Mutating a minibinder against a CdiI immunity protein

The target is a CdiI immunity protein domain-containing protein from Pseudomonadota, or possibly one domain of it. Its site combines an exposed strand, neighbouring helices and loops, and a mixture of hydrophobic and acidic side chains.

Target sequence: MMVPNTPLVFKRMCQNFGPDLGEFVSSWEDLSLLALHNLEISEARSLAPFIEDLLSGRYSDEDLKEFWWTMPVTTVFDSGNEVRRLLQQIREALTQPPYAEKR

Starting minibinder, 70 residues: PEYENINVISPDENGNLKITYQLKPVGAKEPIPLDKMSIEELEEAIEKAESPFFKKMLKKQLEELKAARQ

Modelled complex:
């Protein structure tokens, strides 16, 4: 447990990782689409600071794996490397339309 | 025993997404891969599962296990 005060929006995103995931997901790219599909654009954008912190280099693969297990998920990853990969994909998706904002 | 439906995502030999379906006893740290569960355990898990999709996956694994027996 290395990340206290996880934003509620992050937990809402995590709820998309449920038992039916295999019905909707066939590729790594599908994971970030699944994660964000039911969030309002402003909600999805609000994930960015927290995701940047998780990807900051402060957390080992094991830390990220353990953190993911504390979220409201029933889909998990074999290693924290895959958690990191997912977070990187979400960060990338947030830089693209419709989430990207012209600064 | 109470179980949670757990999917595990990993890369296959080619790096493609692979989903393994597992059950985790409530309170435990590690899930149990479906191919290591007994037929009776799978049947109980199917009865208790709430997700229709997960029930379908458990039933598929049960059929595969029965077919592979012996």
């Amino acid at each position: 447990m290395m990340v206290p005060n996880t934003p509620l929006v992050f937990k809402r995103m995590c709820q998309n990782f449920g038992p039916d995931l295999g019905e909707f997901v066939s590729s790594w790219e599908d994971l970030s689409l699944l994660a964000l599909h039911n969030l309002e654009i402003s909600e999805a954008r609000s994930l960015a600071p927290f995701i940047e912190d998780l990807l900051s280099g402060r957390y080992s693969d094991e830390d990220l794996k353990e953190f993911w297990w504390t979220m409201p998920v029933t889909t998990v990853f074999d290693s924290g490397n895959e958690v990191r990969r997912l977070l990187q994909q979400i960060r990338e998706a947030l830089t693209q339309p419709p989430y990207a904002e012209k600064r | 025993p109470e179980y949670e439906n757990i999917n595990v995502i990993s890369p296959d030999e080619n790096g493609n997404l692979k989903i393994t379906y597992q059950l985790k006893p409530v309170g435990a740290k590690e899930p149990i891969p479906l191919d290591k569960m007994s037929i009776e355990e799978l049947e109980e898990a199917i009865e208790k599962a709430e997700s229709p999709f997960f029930k379908k996956m458990l039933k598929k694994q049960l059929e595969e296990l029965k077919a592979a027996r012996q």

The binder's first strand pairs with the target's backbone from Thr74 to Asp78. Its second strand lies against the target's Leu21, Trp28 and Leu31, and its second helix approaches the target's Asp20 and Glu23. All structures and changes in binding described here come from computation, not experiment.

1. Mutating the binder's phenylalanine 53 to lysine gives a candidate that is inferior by the score. In the second helix, Phe53 rests against the target's Asp20, Gly22 and Glu23; with lysine, no reliable binding pose emerges. A positive charge might seem suited to these acidic neighbours, but the ring's broad surface probably matters more.

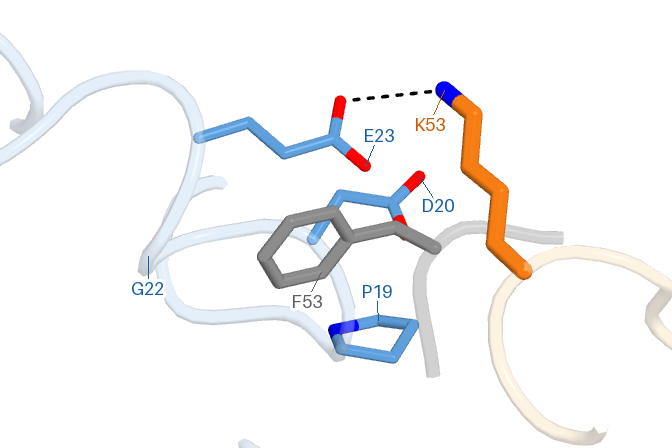
Phenylalanine 53 to lysine near the target's Asp20, Gly22 and Glu23, with the old side chain gray, the new one orange and target residues blue. Throughout, dashed lines are the polar contacts of just the one model drawn; the text follows the consensus of the predictions, so the two can differ.

2. Changing proline 31 to alanine and phenylalanine 54 to isoleucine makes the binder inferior to the starting design. Pro31, in a loop, has no consistent target contact, and Phe54, in the second helix, only grazes the target's Pro19 and Asp20. The candidate cannot be placed with confidence. Either mutation might disturb the binder's own fold, but their effects cannot be separated.

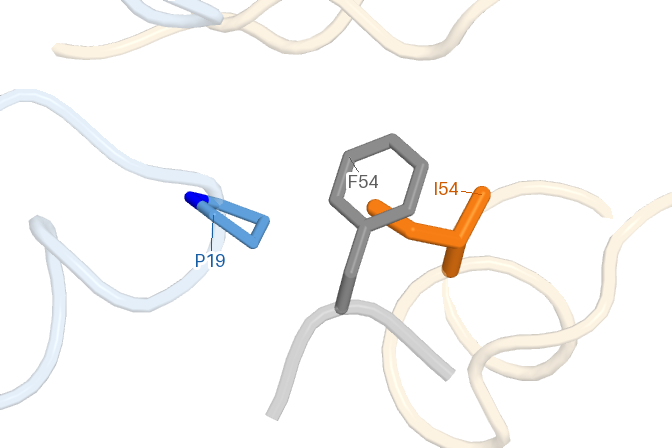
Phenylalanine 54 to isoleucine beside the target's Pro19.

3. With lysine 24 to isoleucine and phenylalanine 53 to threonine, the candidate is inferior by the score. Lys24, on the second strand, makes no lasting target contact, and the pose becomes uncertain. Suspicion falls on losing the ring that covers the target's Asp20, Gly22 and Glu23, as in candidate 1, although this pair does not isolate it.

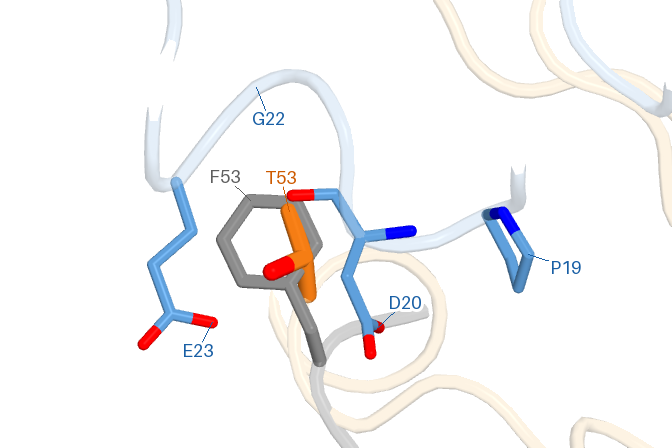
Phenylalanine 53 to threonine, overlaid on the earlier pose near the target's Asp20, Gly22 and Glu23.

4. Isoleucine 19 to tyrosine proves far inferior. Ile19 extends from the binder's second strand to the target's Leu21, whereas the tyrosine version has no dependable pose. A larger ring with a polar hydroxyl may be hard to accommodate in this hydrophobic space.

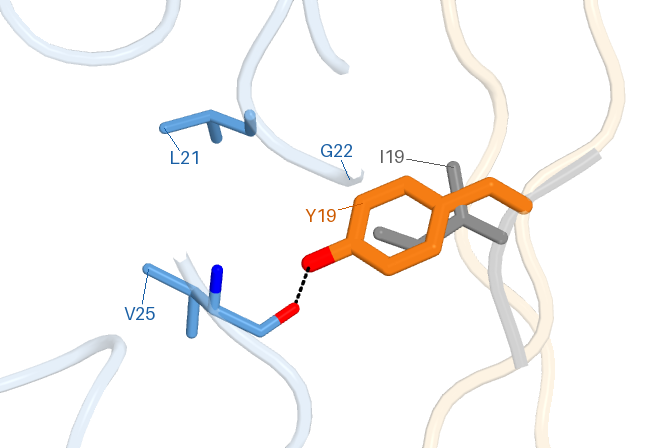
Isoleucine 19 to tyrosine near the target's Leu21, Gly22 and Val25.

5. The score judges leucine 17 to proline inferior. Leu17, also on the second strand, nestles against the target's Val25, Ser27, Trp28 and Leu31, and the mutant's placement is unresolved. Proline has less reach and lacks a backbone NH, so it probably both reduces packing and distorts the strand.

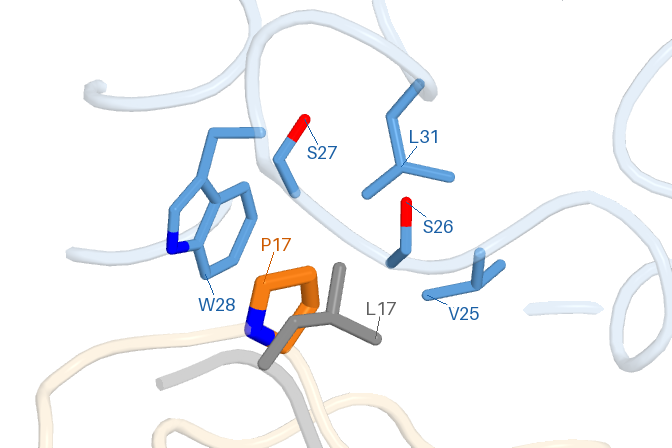
Leucine 17 to proline beside the target's Val25, Ser27, Trp28 and Leu31.

6. Mutating isoleucine 9 to glutamine yields a far inferior candidate. On the first strand, Ile9 fits among the target's Leu21, Trp28, Leu31, Thr75 and Phe77, while its backbone hydrogen-bonds to Val76 and Asp78. Glutamine leaves no trustworthy pose, plausibly because its amide would give up water in a pocket offering few polar partners.

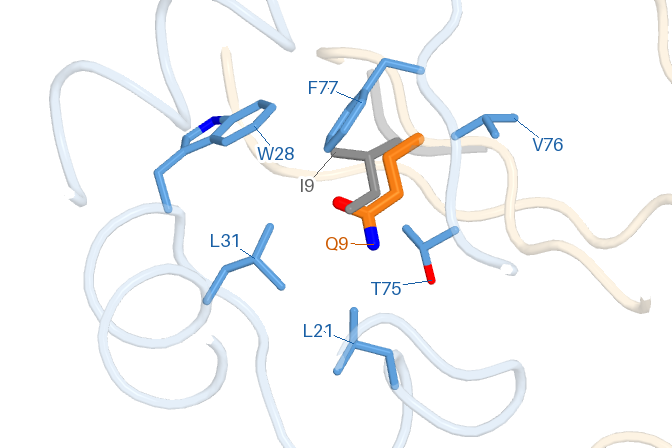
Isoleucine 9 to glutamine among the target's Leu21, Trp28, Leu31 and Phe77.

7. Serine 51 to asparagine is inferior by the score. Ser51, in the loop before the second helix, hydrogen-bonds to the target's Asp20; with asparagine, the arrangement of the complex is in doubt. An amide can also donate a hydrogen bond, but its greater size may suit this turn poorly.

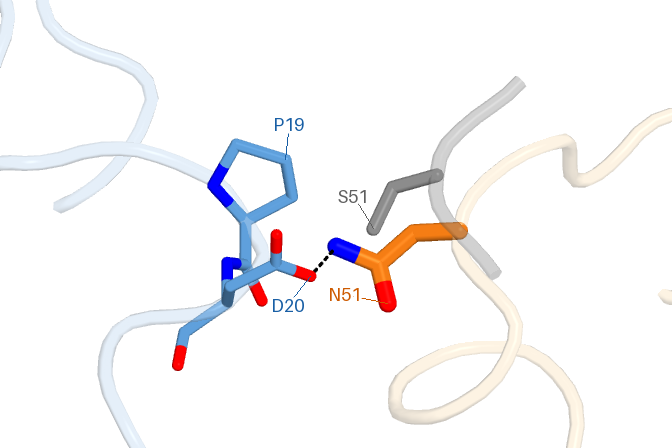
Serine 51 to asparagine next to the target's Pro19 and Asp20.

8. The candidate combining proline 1 to glutamine, glutamine 22 to asparagine and methionine 37 to isoleucine is superior, and becomes the best design so far. Position 22 lies on the second strand and the others in loops; none consistently touches the target before or after. The binder's Ile9 and Ile19 actually lose packing against the target's Leu21. The contacts do not explain the gain, and no single mutation can claim it.

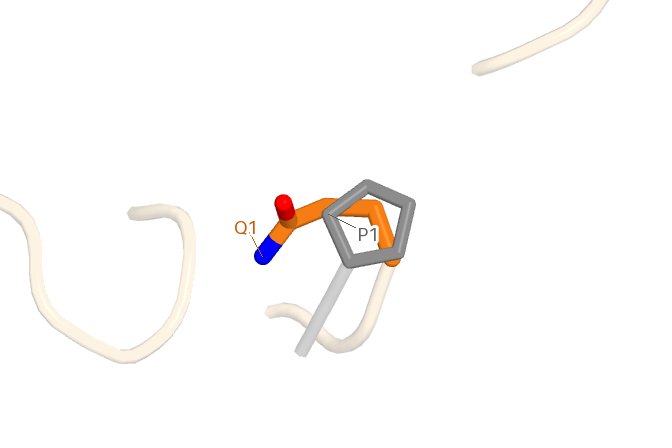
Proline 1 to glutamine, with no target residue close enough to draw.

9. Leucine 58 to methionine is superior by the score and is kept. Neither side chain reaches the target steadily from the second helix. Elsewhere, the binder's Ile6 gains contact with the target's Trp69, while Ser51 loses its hydrogen bond to the target's Asp20 and Phe53 its contact with Gly22. Flexible methionine may let the binder settle differently, an indirect effect at most.

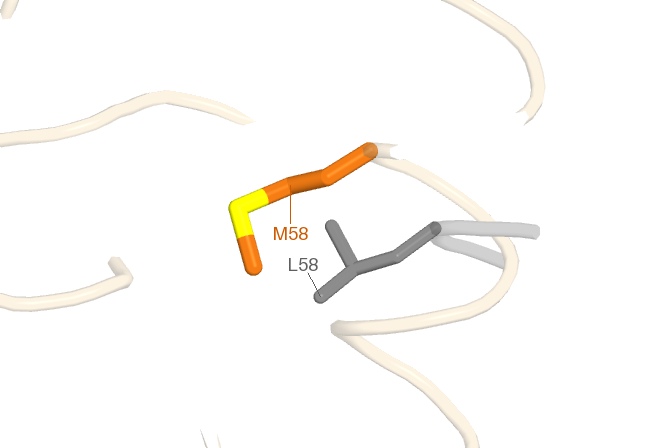
Leucine 58 to methionine, with no target residue within drawing range.

10. On its own, lysine 24 to isoleucine gives a superior candidate, which is carried forward. By now the binder's Lys24 lies against the target's Trp69, and isoleucine preserves that contact. Its branched hydrocarbon probably suits both the indole ring and the binder's strand. This also points to Thr53 as the liability in candidate 3, though the background has changed.

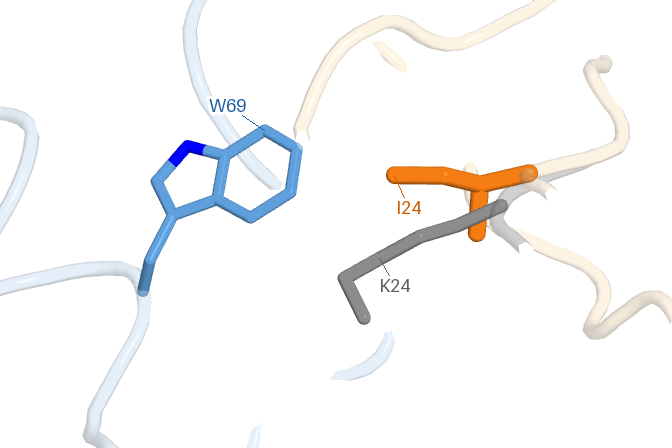
Lysine 24 to isoleucine beside the target's Trp69.

11. Together, asparagine 7 to threonine, isoleucine 9 to phenylalanine and proline 31 to tryptophan score about level with the best design so far, which stays in place. Thr7 keeps the strand pairing but drops hydrogen bonds to the target's Gly18 and Thr75. Phe9 fills the same pocket and additionally reaches the target's Leu21, Gly22 and Val25. Trp31 retains the contact Pro31 now has with the target's Trp69 and adds Asp78. The binder's Ile19 gains the target's Gly22, while Leu17 loses the target's Leu31. Extra packing may offset lost hydrogen bonds, but the individual effects are unknown.

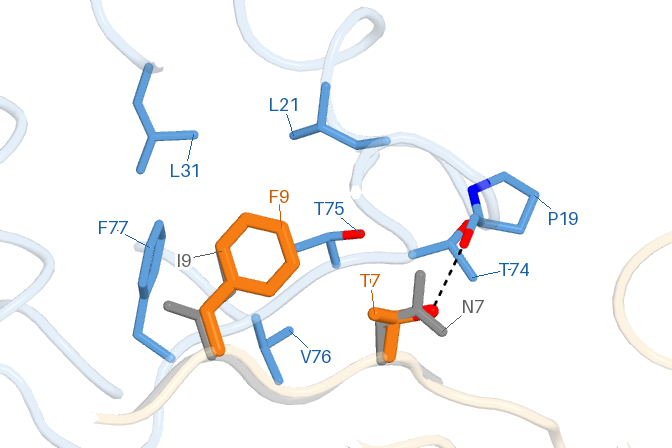
Isoleucine 9 to phenylalanine and asparagine 7 to threonine near the target's Pro19, Leu21, Leu31, Thr75 and Phe77.

12. Isoleucine 6 to arginine, proline 11 to arginine and proline 31 to serine make a far inferior combination. Beforehand, Ile6 meets the target's Trp69 and Val76, Pro11 its Trp28 and Glu82, and Pro31 its Trp69. Afterwards no convincing pose is found. All three mutations put polar groups where nonpolar side chains meet a tryptophan, a likely cost that cannot be apportioned.

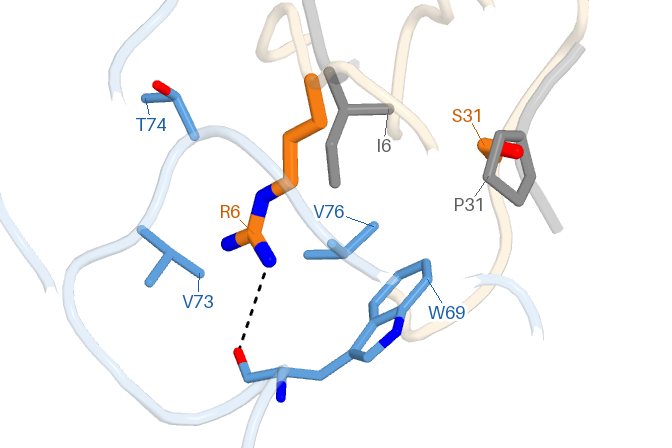
Isoleucine 6 to arginine and proline 31 to serine near the target's Trp69, Thr74 and Val76.

13. By the score, proline 11 to tryptophan is far inferior. At the end of the first strand, Pro11 sits against the target's Trp28 and Glu82. Tryptophan hydrogen-bonds to Glu82 and reaches the target's Arg85, but abandons Trp28. The binder's Gly15 also loses its backbone hydrogen bond to Trp28, and Leu17 its contact with the target's Val25. Compact proline apparently seats this turn in a way that the new contacts cannot replace.

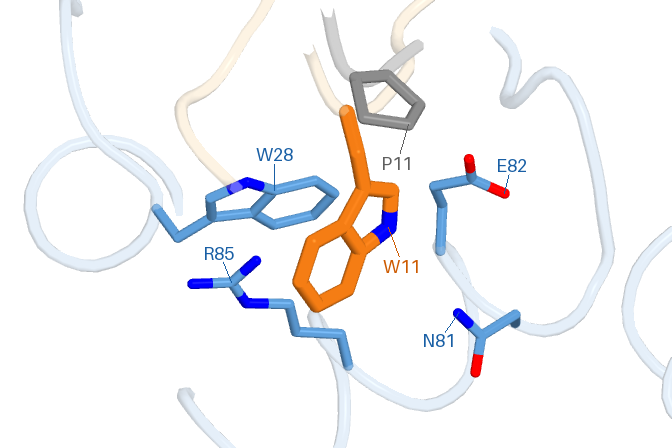
Proline 11 to tryptophan among the target's Trp28, Glu82 and Arg85.

14. A candidate bearing asparagine 7 to aspartate, valine 8 to glycine and isoleucine 19 to leucine is far inferior. Asn7 hydrogen-bonds to the target's Thr75 and the backbone of Gly18 and Pro19; Val8 touches the target's Asp78; and Ile19 now only brushes its Leu21 and Gly22. The mutant has no credible pose. Aspartate cannot donate to backbone carbonyls and glycine loosens strands, so either could contribute, as could the leucine.

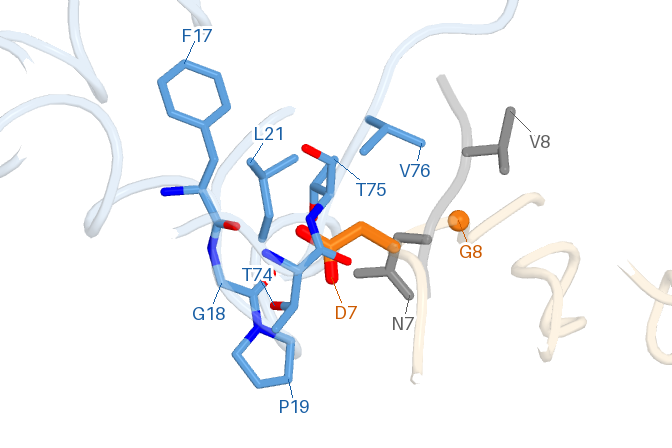
Asparagine 7 to aspartate and valine 8 to glycine, overlaid on the earlier pose near the target's Gly18, Pro19, Thr75 and Val76.

15. Asparagine 5 to aspartate is superior by the score and is retained. At this stage Asn5, on the first strand, has no persistent target contact, and aspartate only skims the target's Thr74. So faint a contact does not account for the predicted improvement.

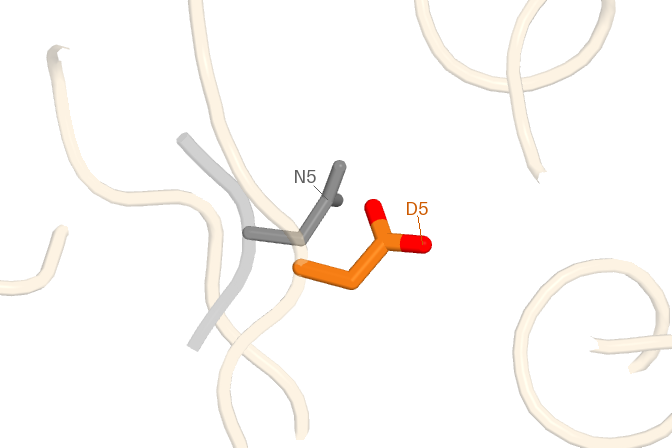
Asparagine 5 to aspartate, with no target residue near enough to show.

16. Mutating alanine 49 to serine and proline 52 to lysine produces a superior candidate, now the best design so far. Loop position 49 stays clear of the target, and position 52, opening the second helix, grazes the target's Asp20 with either residue. The binder's Ile6 gains the target's Thr74, while Val8 loses Asp78. Lysine may complement the acidic surface, but no salt bridge appears and neither mutation is tested alone.

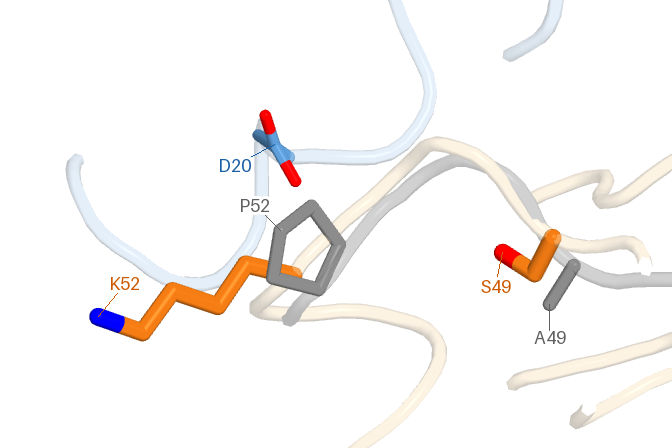
Proline 52 to lysine and alanine 49 to serine, shown with the target's Asp20.

17. Asparagine 7 to glutamine is inferior by the score. Glutamine preserves the strand pairing and the hydrogen bonds to the target's Gly18 and Thr75. However, it trades the bond to the target's Pro19 backbone for one to Gly22, and merely rests against Pro19. The extra methylene probably makes the amide fit less comfortably.

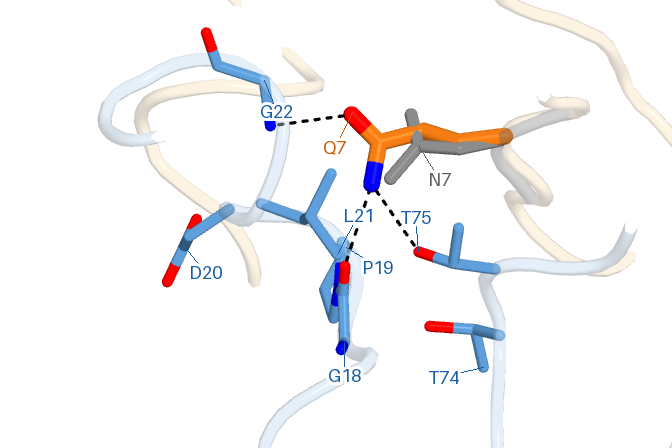
Asparagine 7 to glutamine among the target's Gly18, Pro19, Gly22 and Thr75.

18. Serine 51 to arginine gives an inferior candidate. Ser51 at this point touches the target's Pro19 and again hydrogen-bonds to Asp20; arginine keeps only the Pro19 contact. New contacts elsewhere do not compensate: the binder's Asn7 with Pro19, Val8 with the target's Asp78, and a Phe54 backbone hydrogen bond to Asp20. Since asparagine also fared poorly, small size seems to matter here, perhaps more than the hydrogen bond, which candidate 9 lost while improving.

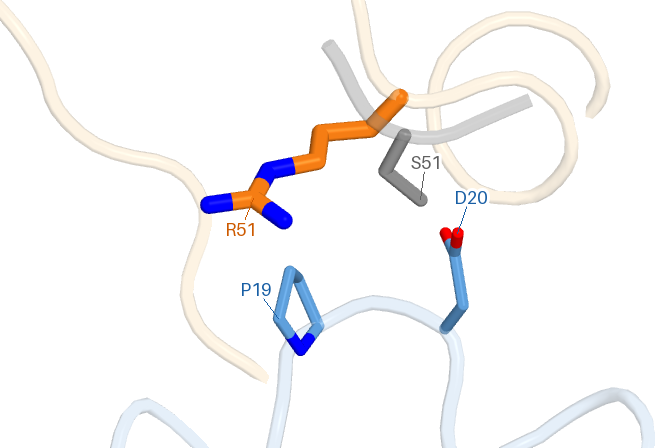
Serine 51 to arginine next to the target's Pro19 and Asp20.

The best design overall is candidate 16, far superior to the start by the score and with a confidently predicted interface. It carries Gln1, Asp5, Asn22, Ile24, Ile37, Ser49, Lys52 and Met58.

Final sequence: QEYEDINVISPDENGNLKITYNLIPVGAKEPIPLDKISIEELEEAIEKSESKFFKKMMKKQLEELKAARQ

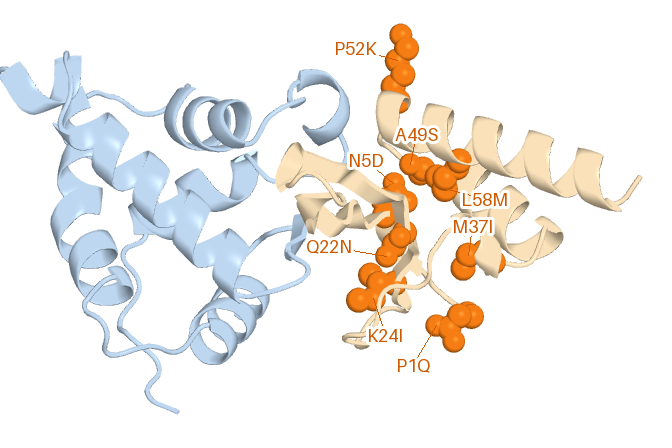
The final complex, with the target pale blue, the binder pale orange and side chains that differ from the start as orange spheres.

Against this target, the predictions favor a binder strand paired with the target's Thr74 to Asp78. On that strand, position 7 suits asparagine, whose short amide bonds to the target's Gly18, Pro19 and Thr75. Position 9 needs a hydrophobic side chain for the pocket formed by the target's Trp28, Leu31 and Phe77: isoleucine serves, and phenylalanine is tolerated in combination. The binder's Pro11, Gly15 and Leu17 enclose the target's Trp28, while Ile6, Ile24 and Pro31 offer nonpolar surface to its Trp69. At the target's acidic loop, the binder's small Ser51 and aromatic Phe53 are preferred.

The predictions argue against a polar residue at binder position 9, bulky rings at 11 or 19, proline at 17, longer side chains at 7 or 51, and giving up the ring at 53 for charge. Most retained mutations lie at or beyond the edge of the interface, so the favored approach is to preserve these central contacts and vary their surroundings.